The target is a phosphopantetheine-binding protein from Candidatus Rokubacteria bacterium.

Target sequence: MNDVSREVYRIVGETLRVPPGELRPDLPIRAIPNAESIKMLTVILKVEKQFDVEIPDEATFGIETVGQFDELVQMLAAERAAANAR

Starting binder sequence: SEEVKRLIEEIIEALEKGDSENARKTIEKLEKIDADNISKNDRWRIGQLALQVKDEFEDEEELANELLKIALGLYEAEGRLDAVEYVEELLN

The predicted pose of the binder on its target:
């Protein structure tokens, strides 16, 4: 697990109050009670600030699991890092 | 912008604590941000915030409507007519 993924899982777990043993890549987001609350917006905003990325609304379409969300963030962070290369 | 994201987070935190006064003051700060400094994505987040407040904080309908009006103004400026129509239905 790389540093980006580690931080994504920390943000998700802490913000949505997911027990550490349940926070796995295959965990369906719909199975997380707090993911249907305003707290999910907090997750998005924290990730965007942490990695200096913007998560487009369309990019979340079809994301079903925490691992898929992590993969999206990794892709966006890599694109941002490439853009910032001087 | 980072300021817009910070203001949205502050609004959420205030509402979760039941601090309607601080939520209102923070919404007023958000309203004063120049639209040119609010990214397309963050404008969408303001609309999402309004809908979540309306759904989760039923006694804060006035604040949710204030957020919807902010989002409406931003959507009109962008020419998002379908989004404008949707928000106007929610404000009825």
């Amino acid at each position: 697990m790389n540093d980006v993924s580690r931080e994504v899982y920390r943000i998700v777990g802490e913000t949505l109050r997911v027990p550490p043993g349940e926070l796995r890549p295959d965990l369906p987001i719909r199975a997380i009670p707090n993911a249907e609350s305003i707290k999910m917006l907090t997750v998005i905003l924290k990730v965007e600030k942490q990695f200096d990325v913007e998560i487009p609304d369309e990019a979340t379409f079809g994301i079903e699991t925490v691992g898929q969300f992590d993969e999206l963030v990794q892709m966006l962070a890599a694109e941002r890092a490439a853009a910032n290369a001087r | 912008s980072e300021e817009v994201k910070r203001l949205i987070e502050e609004i959420i935190e205030a509402l979760e604590k039941g601090d309607s006064e601080n939520a209102r003051k923070t919404i007023e700060k958000l309203e004063k941000i120049d639209a040119d400094n609010i990214s397309k994505n963050d404008r969408w987040r303001i609309g999402q915030l309004a809908l979540q407040v309306k759904d989760e904080f039923e006694d804060e309908e006035e604040l949710a409507n204030e957020l919807l009006k902010i989002a409406l103004g931003l959507y009109e400026a962008e020419g998002r007519l379908d989004a404008v129509e949707y928000v106007e239905e929610l404000l009825n």

All structures and binding effects here are computed rather than measured, and they may be mistaken.

## Step 1: K5V and F57I

Q: The binder's K5 lies against target L45, E48 and K49, forming a salt bridge with E48, and its F57 touches target I38. What happens with K5V and F57I?

A: The pair is predicted to be deleterious, so the starting design remains the baseline. No reliable pose emerges. Losing the salt bridge or the aromatic ring could matter, but the two effects cannot be separated.

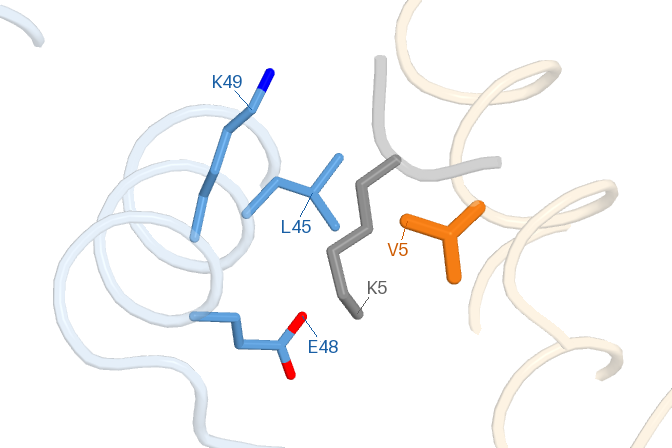
K5V near target L45, E48 and K49, with the old side chain gray, the new one orange and target residues blue. The close-ups each come from a single predicted structure, whose polar contacts are dashed; the discussion ignores those that don't recur across predictions.

## Step 2: E9M

Q: E9, on the binder's first helix, rests on target L45 and forms a salt bridge with target K49. How does E9M fare?

A: Predicted binding is greatly improved, and E9M enters the baseline. The methionine lies against target L45 and K46, while binder E2 gains contact with target K49. A flexible, nonpolar side chain probably covers the leucine better than a charged one, outweighing the lost bridge.

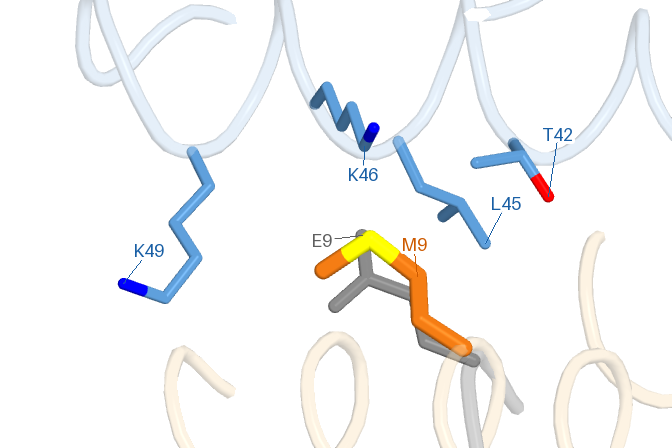
E9M with target T42, L45, K46 and K49.

## Step 3: I12V and N41D

Q: Binder I12 touches target I38 and L41. On the binder's third helix, N41 hydrogen-bonds to target E48 and leans on E54. What do I12V and N41D do?

A: They come out far behind in the prediction, with no dependable pose, and are dropped. Valine offers less nonpolar surface, and aspartate would bring negative charge next to two glutamates. Either might be responsible.

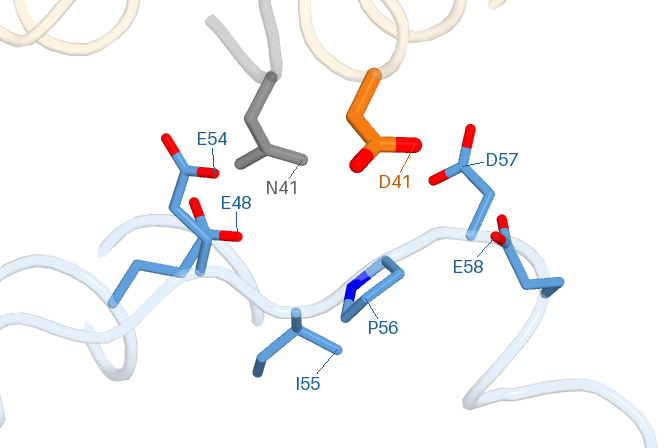
N41D with target E48, E54, I55, P56, D57 and E58.

## Step 4: I8Y and Q52W

Q: Binder I8 meets target L45, and binder Q52 meets target I38. What follows from the aromatic swaps I8Y and Q52W?

A: Together they are predicted to diminish binding sharply, and the baseline holds. The binder cannot be placed with confidence. One or both rings may be too large for the space between the proteins.

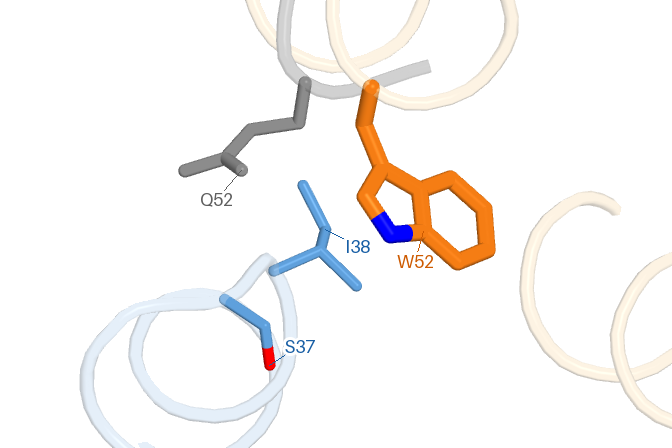
Q52W beside target S37 and I38.

## Step 5: E2Q and R45K

Q: Binder E2 forms a salt bridge with target K49. Binder R45 touches target L45, pairs with E48 and hydrogen-bonds to the backbone of I55. What is the effect of E2Q with R45K?

A: The combination is predicted to be beneficial, and both swaps are carried forward. Q2 still touches target K49, without the bridge. K45 retains the arginine's interactions and also reaches target L41 and I44. The slimmer lysine may fit this nonpolar patch more closely, though neither swap is tested alone.

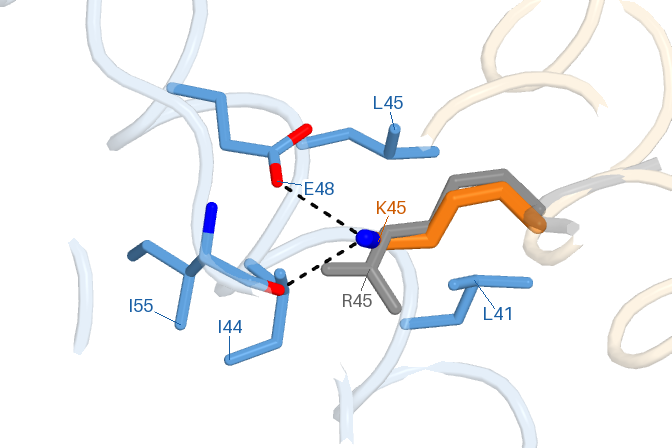
R45K with target L41, I44, L45, E48 and I55.

## Step 6: Q2N and N41Y

Q: Binder Q2 contacts target K49, while binder N41 hydrogen-bonds to target E48 and touches E54. Where do Q2N and N41Y leave the design?

A: Predicted binding is reduced, so neither swap stays. N2 still reaches target K49, and Y41 lies on target E54 and P56 without bonding to E48. Binder K5 gains a bridge to target E54, but binder K45 loses its bond to the target's I55 backbone. The missing hydrogen bonds may outweigh the gains.

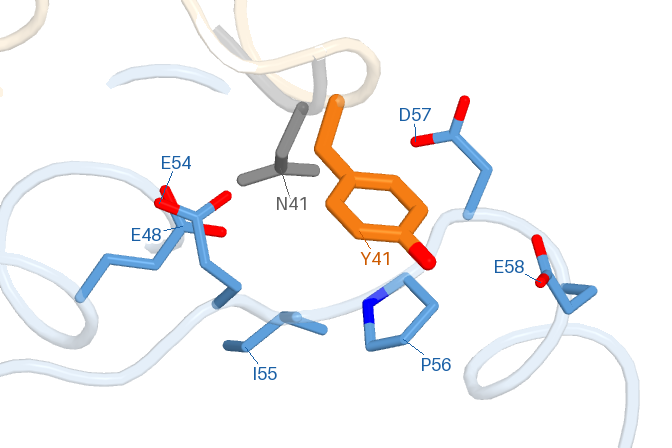
N41Y with target E48, E54, I55, P56, D57 and E58.

## Step 7: I12D and V53F

Q: Binder I12 sits against target I38 and L41, and binder V53 only grazes I38. How do I12D and V53F perform?

A: This pair is predicted to be strongly deleterious and is set aside. There is no trustworthy pose to inspect. Burying a carboxylate against nonpolar residues is usually costly, and the phenylalanine could also crowd its neighbours.

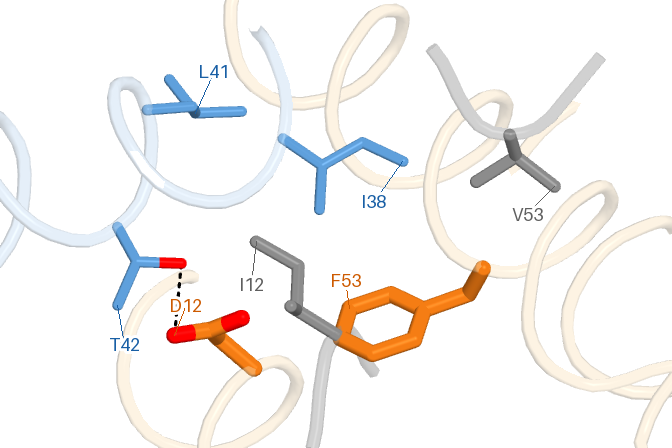
I12D and V53F near target I38, L41 and T42.

## Step 8: E16H and E56M

Q: Binder E16 forms a salt bridge with target K39. Binder E56 touches target S37 and I38 and hydrogen-bonds to the I38 backbone. What comes of E16H and E56M?

A: Predicted binding falls steeply, leaving the baseline as it is. H16 still touches target K39 and M56 still touches target I38, but the bridge and the backbone bond are gone. Simple contact seems a poor substitute for these polar interactions, although the cost of each is unknown.

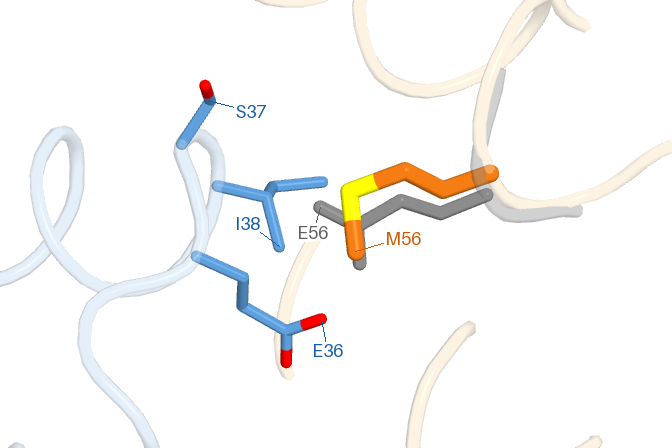
E56M beside target E36, S37 and I38.

## Step 9: Q52H and A83P

Q: Binder Q52 lies against target I38, whereas A83, on the binder's fifth helix, has no lasting target contact. What happens with Q52H and A83P?

A: The variant comes out ahead in the prediction and becomes the baseline. H52 contacts target S37 as well as I38, and P83 makes no steady contact. Elsewhere, binder K5 and N41 gain polar links to target E54, and binder W44 settles against target D57. The compact histidine ring may suit this spot, but an indirect effect of the proline cannot be excluded.

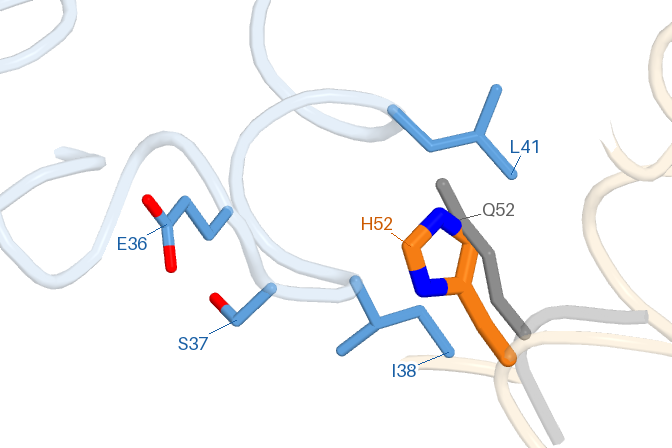
Q52H with target E36, S37, I38 and L41.

## Step 10: M9L and I12L

Q: Binder M9 covers target L45 and K46, and binder I12 covers target I38 and L41. What do M9L and I12L change?

A: The pair is predicted to be about neutral, and the baseline keeps M9 and I12. L9 adds target T42 to its contacts, while L12 trades target L41 for T42. Binder E16 gains a bridge to target R17, but binder K5 and N41 lose their polar links to target E54. Leucine preserves nonpolar bulk at both positions, which probably explains the tolerance.

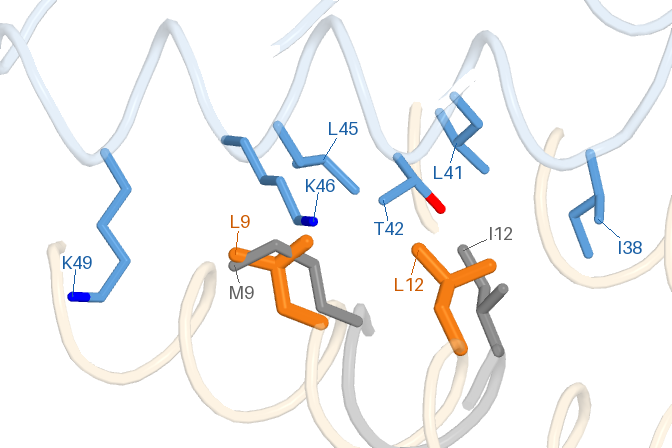
M9L and I12L with target I38, L41, T42, L45, K46 and K49.

## Step 11: I12N and E56T

Q: Binder I12 contacts target I38 and L41, and binder E56 touches target S37 and bonds to the I38 backbone. How does the design respond to I12N and E56T?

A: They are predicted to diminish binding greatly and are discarded. N12 hydrogen-bonds to target T42 and touches L45, while T56 has no stable target contact. Binder Q2 and K5 lose contacts too. Both swapped positions let go of target I38, a plausible source of the drop.

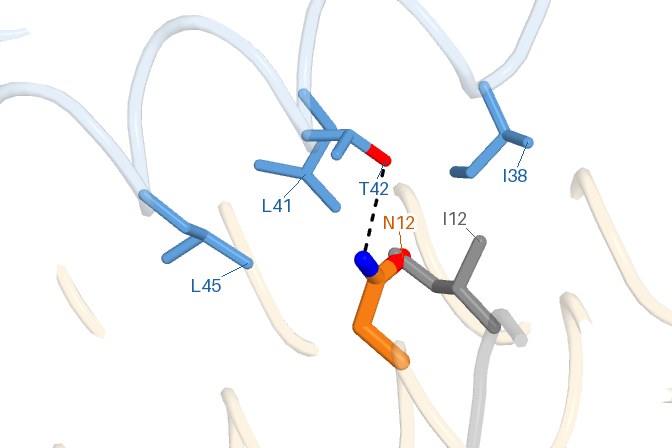
I12N with target I38, L41, T42 and L45.

## Step 12: K45H and H52Y

Q: Binder K45 runs along target L41, I44 and L45 and makes polar links to E48 and the I55 backbone. Binder H52 touches target S37 and I38. What about K45H with H52Y?

A: The prediction puts this variant far behind the baseline, which stands. No convincing pose is found. Histidine lacks lysine's reach and dependable charge, and tyrosine may be too bulky at position 52.

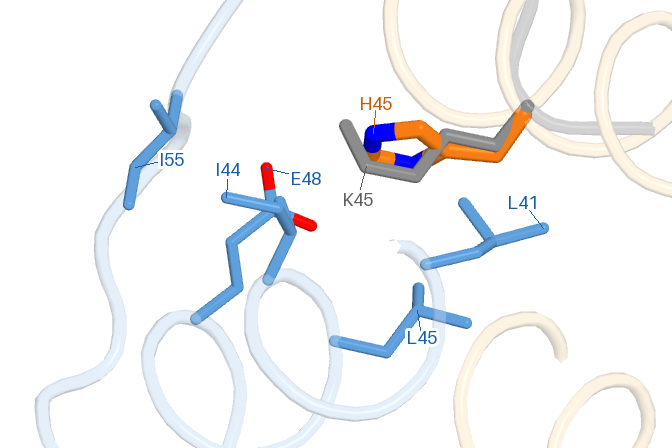
K45H with target L41, I44, L45, E48 and I55, the variant laid onto the earlier design's pose.

## Step 13: N41Q and K45L

Q: Binder N41 hydrogen-bonds to target E48 and E54, and binder K45 links target E48 with the I55 backbone. What results from N41Q and K45L?

A: Predicted binding is much reduced, the pose is uncertain, and neither swap is kept. Leucine can make neither of lysine's polar interactions, and the longer glutamine might misplace its amide.

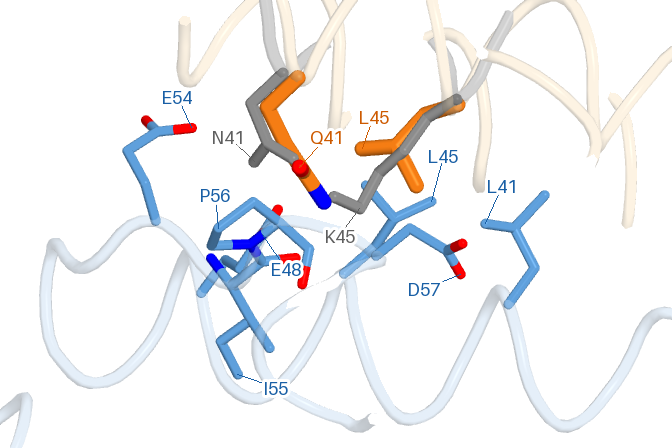
K45L and N41Q with target L41, L45, E48, E54, I55, P56 and D57, the variant overlaid on the earlier design's pose.

## Step 14: E56I

Q: Binder E56 rests against target S37 and I38 and accepts a hydrogen bond from the I38 backbone. What does E56I do by itself?

A: It is predicted to be deleterious, so E56 stays. Isoleucine touches target I38 but loses S37 and the hydrogen bond, and binder F57 loses its contact with I38. This position appears to need a side chain that can bond to the backbone, which also fits the methionine and threonine variants.

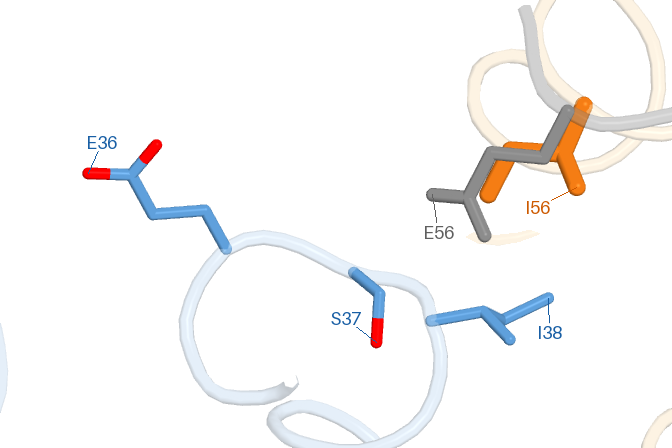
E56I beside target E36, S37 and I38.

## Step 15: K45Q

Q: Binder K45 combines contacts to target L41, I44 and L45 with polar links to E48 and the I55 backbone. How does K45Q compare?

A: This single swap is predicted to diminish binding severely, and lysine is retained. Q45 touches only target L41, and binder K5 and N41 lose their polar links to target E54. Length and positive charge both seem important, since arginine and lysine supply them and glutamine, histidine and leucine do not.

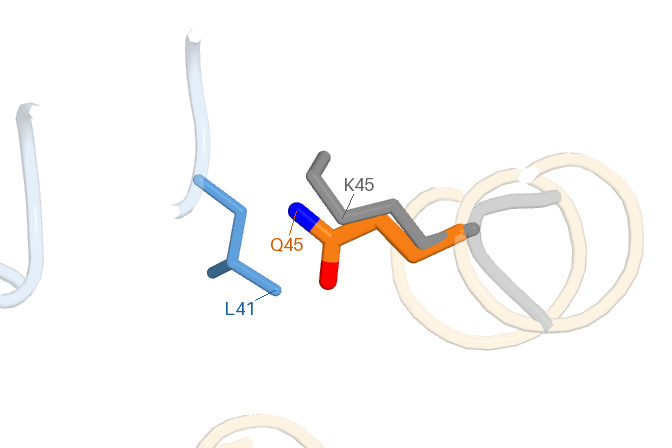
K45Q near target L41, with the old binder laid onto the new pose.

## Step 16: M9S

Q: Binder M9 lies across target L45 and K46. What is the effect of M9S?

A: Serine comes out behind in the prediction, so the baseline is unchanged. It only brushes target L45. Binder H52 gains a bond to the target's I38 backbone, but binder K45 loses target I44 and its bond to I55. Serine is probably too small and polar to cover the patch that methionine and leucine reach.

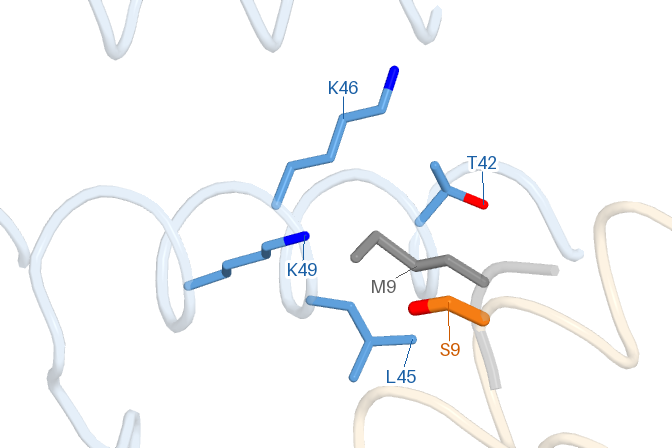
M9S with target T42, L45, K46 and K49.

## Step 17: I8V and L49R

Q: Binder I8 touches target L45, and binder L49 touches target I38 and L41. What happens with I8V and L49R?

A: A large loss of binding is predicted, with no credible pose, and the baseline holds. Arginine would push a charge into a nonpolar cluster, while valine would trim the contact with target L45. Their separate effects are unknown.

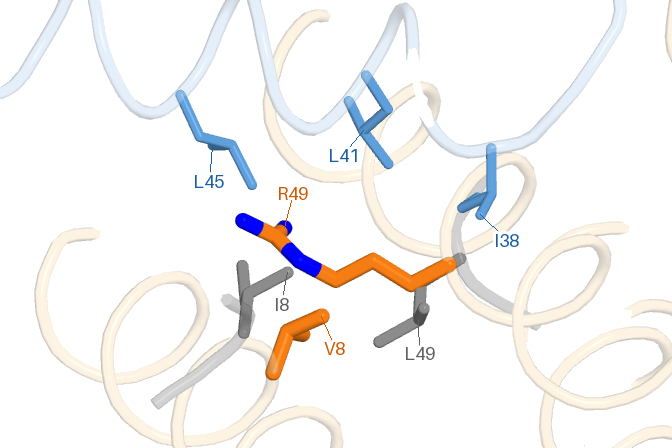
L49R and I8V with target I38, L41 and L45.

## Step 18: M9S and K45L

Q: Binder M9 contacts target L45 and K46, while binder K45 spans target L41, I44 and L45 and bonds to E48 and I55. How do M9S and K45L fare together?

A: They are predicted to be highly deleterious and are not adopted. The pose is unresolved. M9S alone gives a smaller predicted loss, so K45L probably adds to the damage by removing the lysine's polar links.

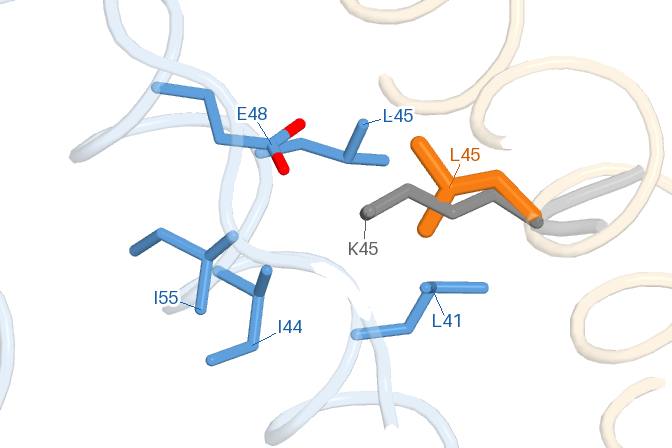
K45L with target L41, I44, L45, E48 and I55, the variant placed on the earlier design's pose.

## What the predictions favor

The best design is the baseline from step 9, carrying E2Q, E9M, R45K, Q52H and A83P. It comes out far ahead of the start in the prediction, with a confidently modelled interface.

Final binder sequence: SQEVKRLIMEIIEALEKGDSENARKTIEKLEKIDADNISKNDRWKIGQLALHVKDEFEDEEELANELLKIALGLYEAEGRLDPVEYVEELLN

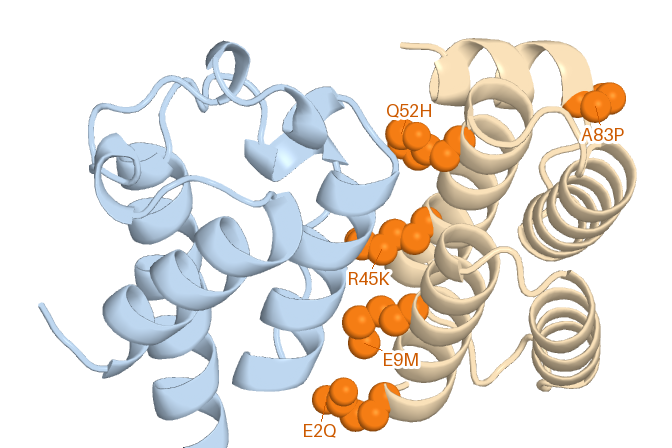
The final complex, with the target pale blue, the binder pale orange and side chains that differ from the start as orange spheres.

The predictions favor medium-sized nonpolar side chains over target I38, L41 and L45, supplied by binder I8, M9, I12 and L49. Position 9 gives the clearest evidence, with methionine ahead of both glutamate and serine. Leucines at 9 and 12 are tolerated together.

Around that patch, the predictions favor specific polar partners. Binder position 45 needs a long, positive side chain that reaches target E48 and the I55 backbone, and position 56 does best with glutamate bonding to the target's I38 backbone. With less direct evidence, they support keeping binder K5 and N41 facing target E48 and E54, binder E16 opposite target K39, and binder H52 beside target S37 and I38.

The changes to avoid are removing the charge at binder position 45, giving up the backbone bond at 56, and shrinking 9 to serine. Charged or polar residues at 12 or 49 and large aromatics at 8 or 52 also look unfavorable, though these appear only in paired swaps.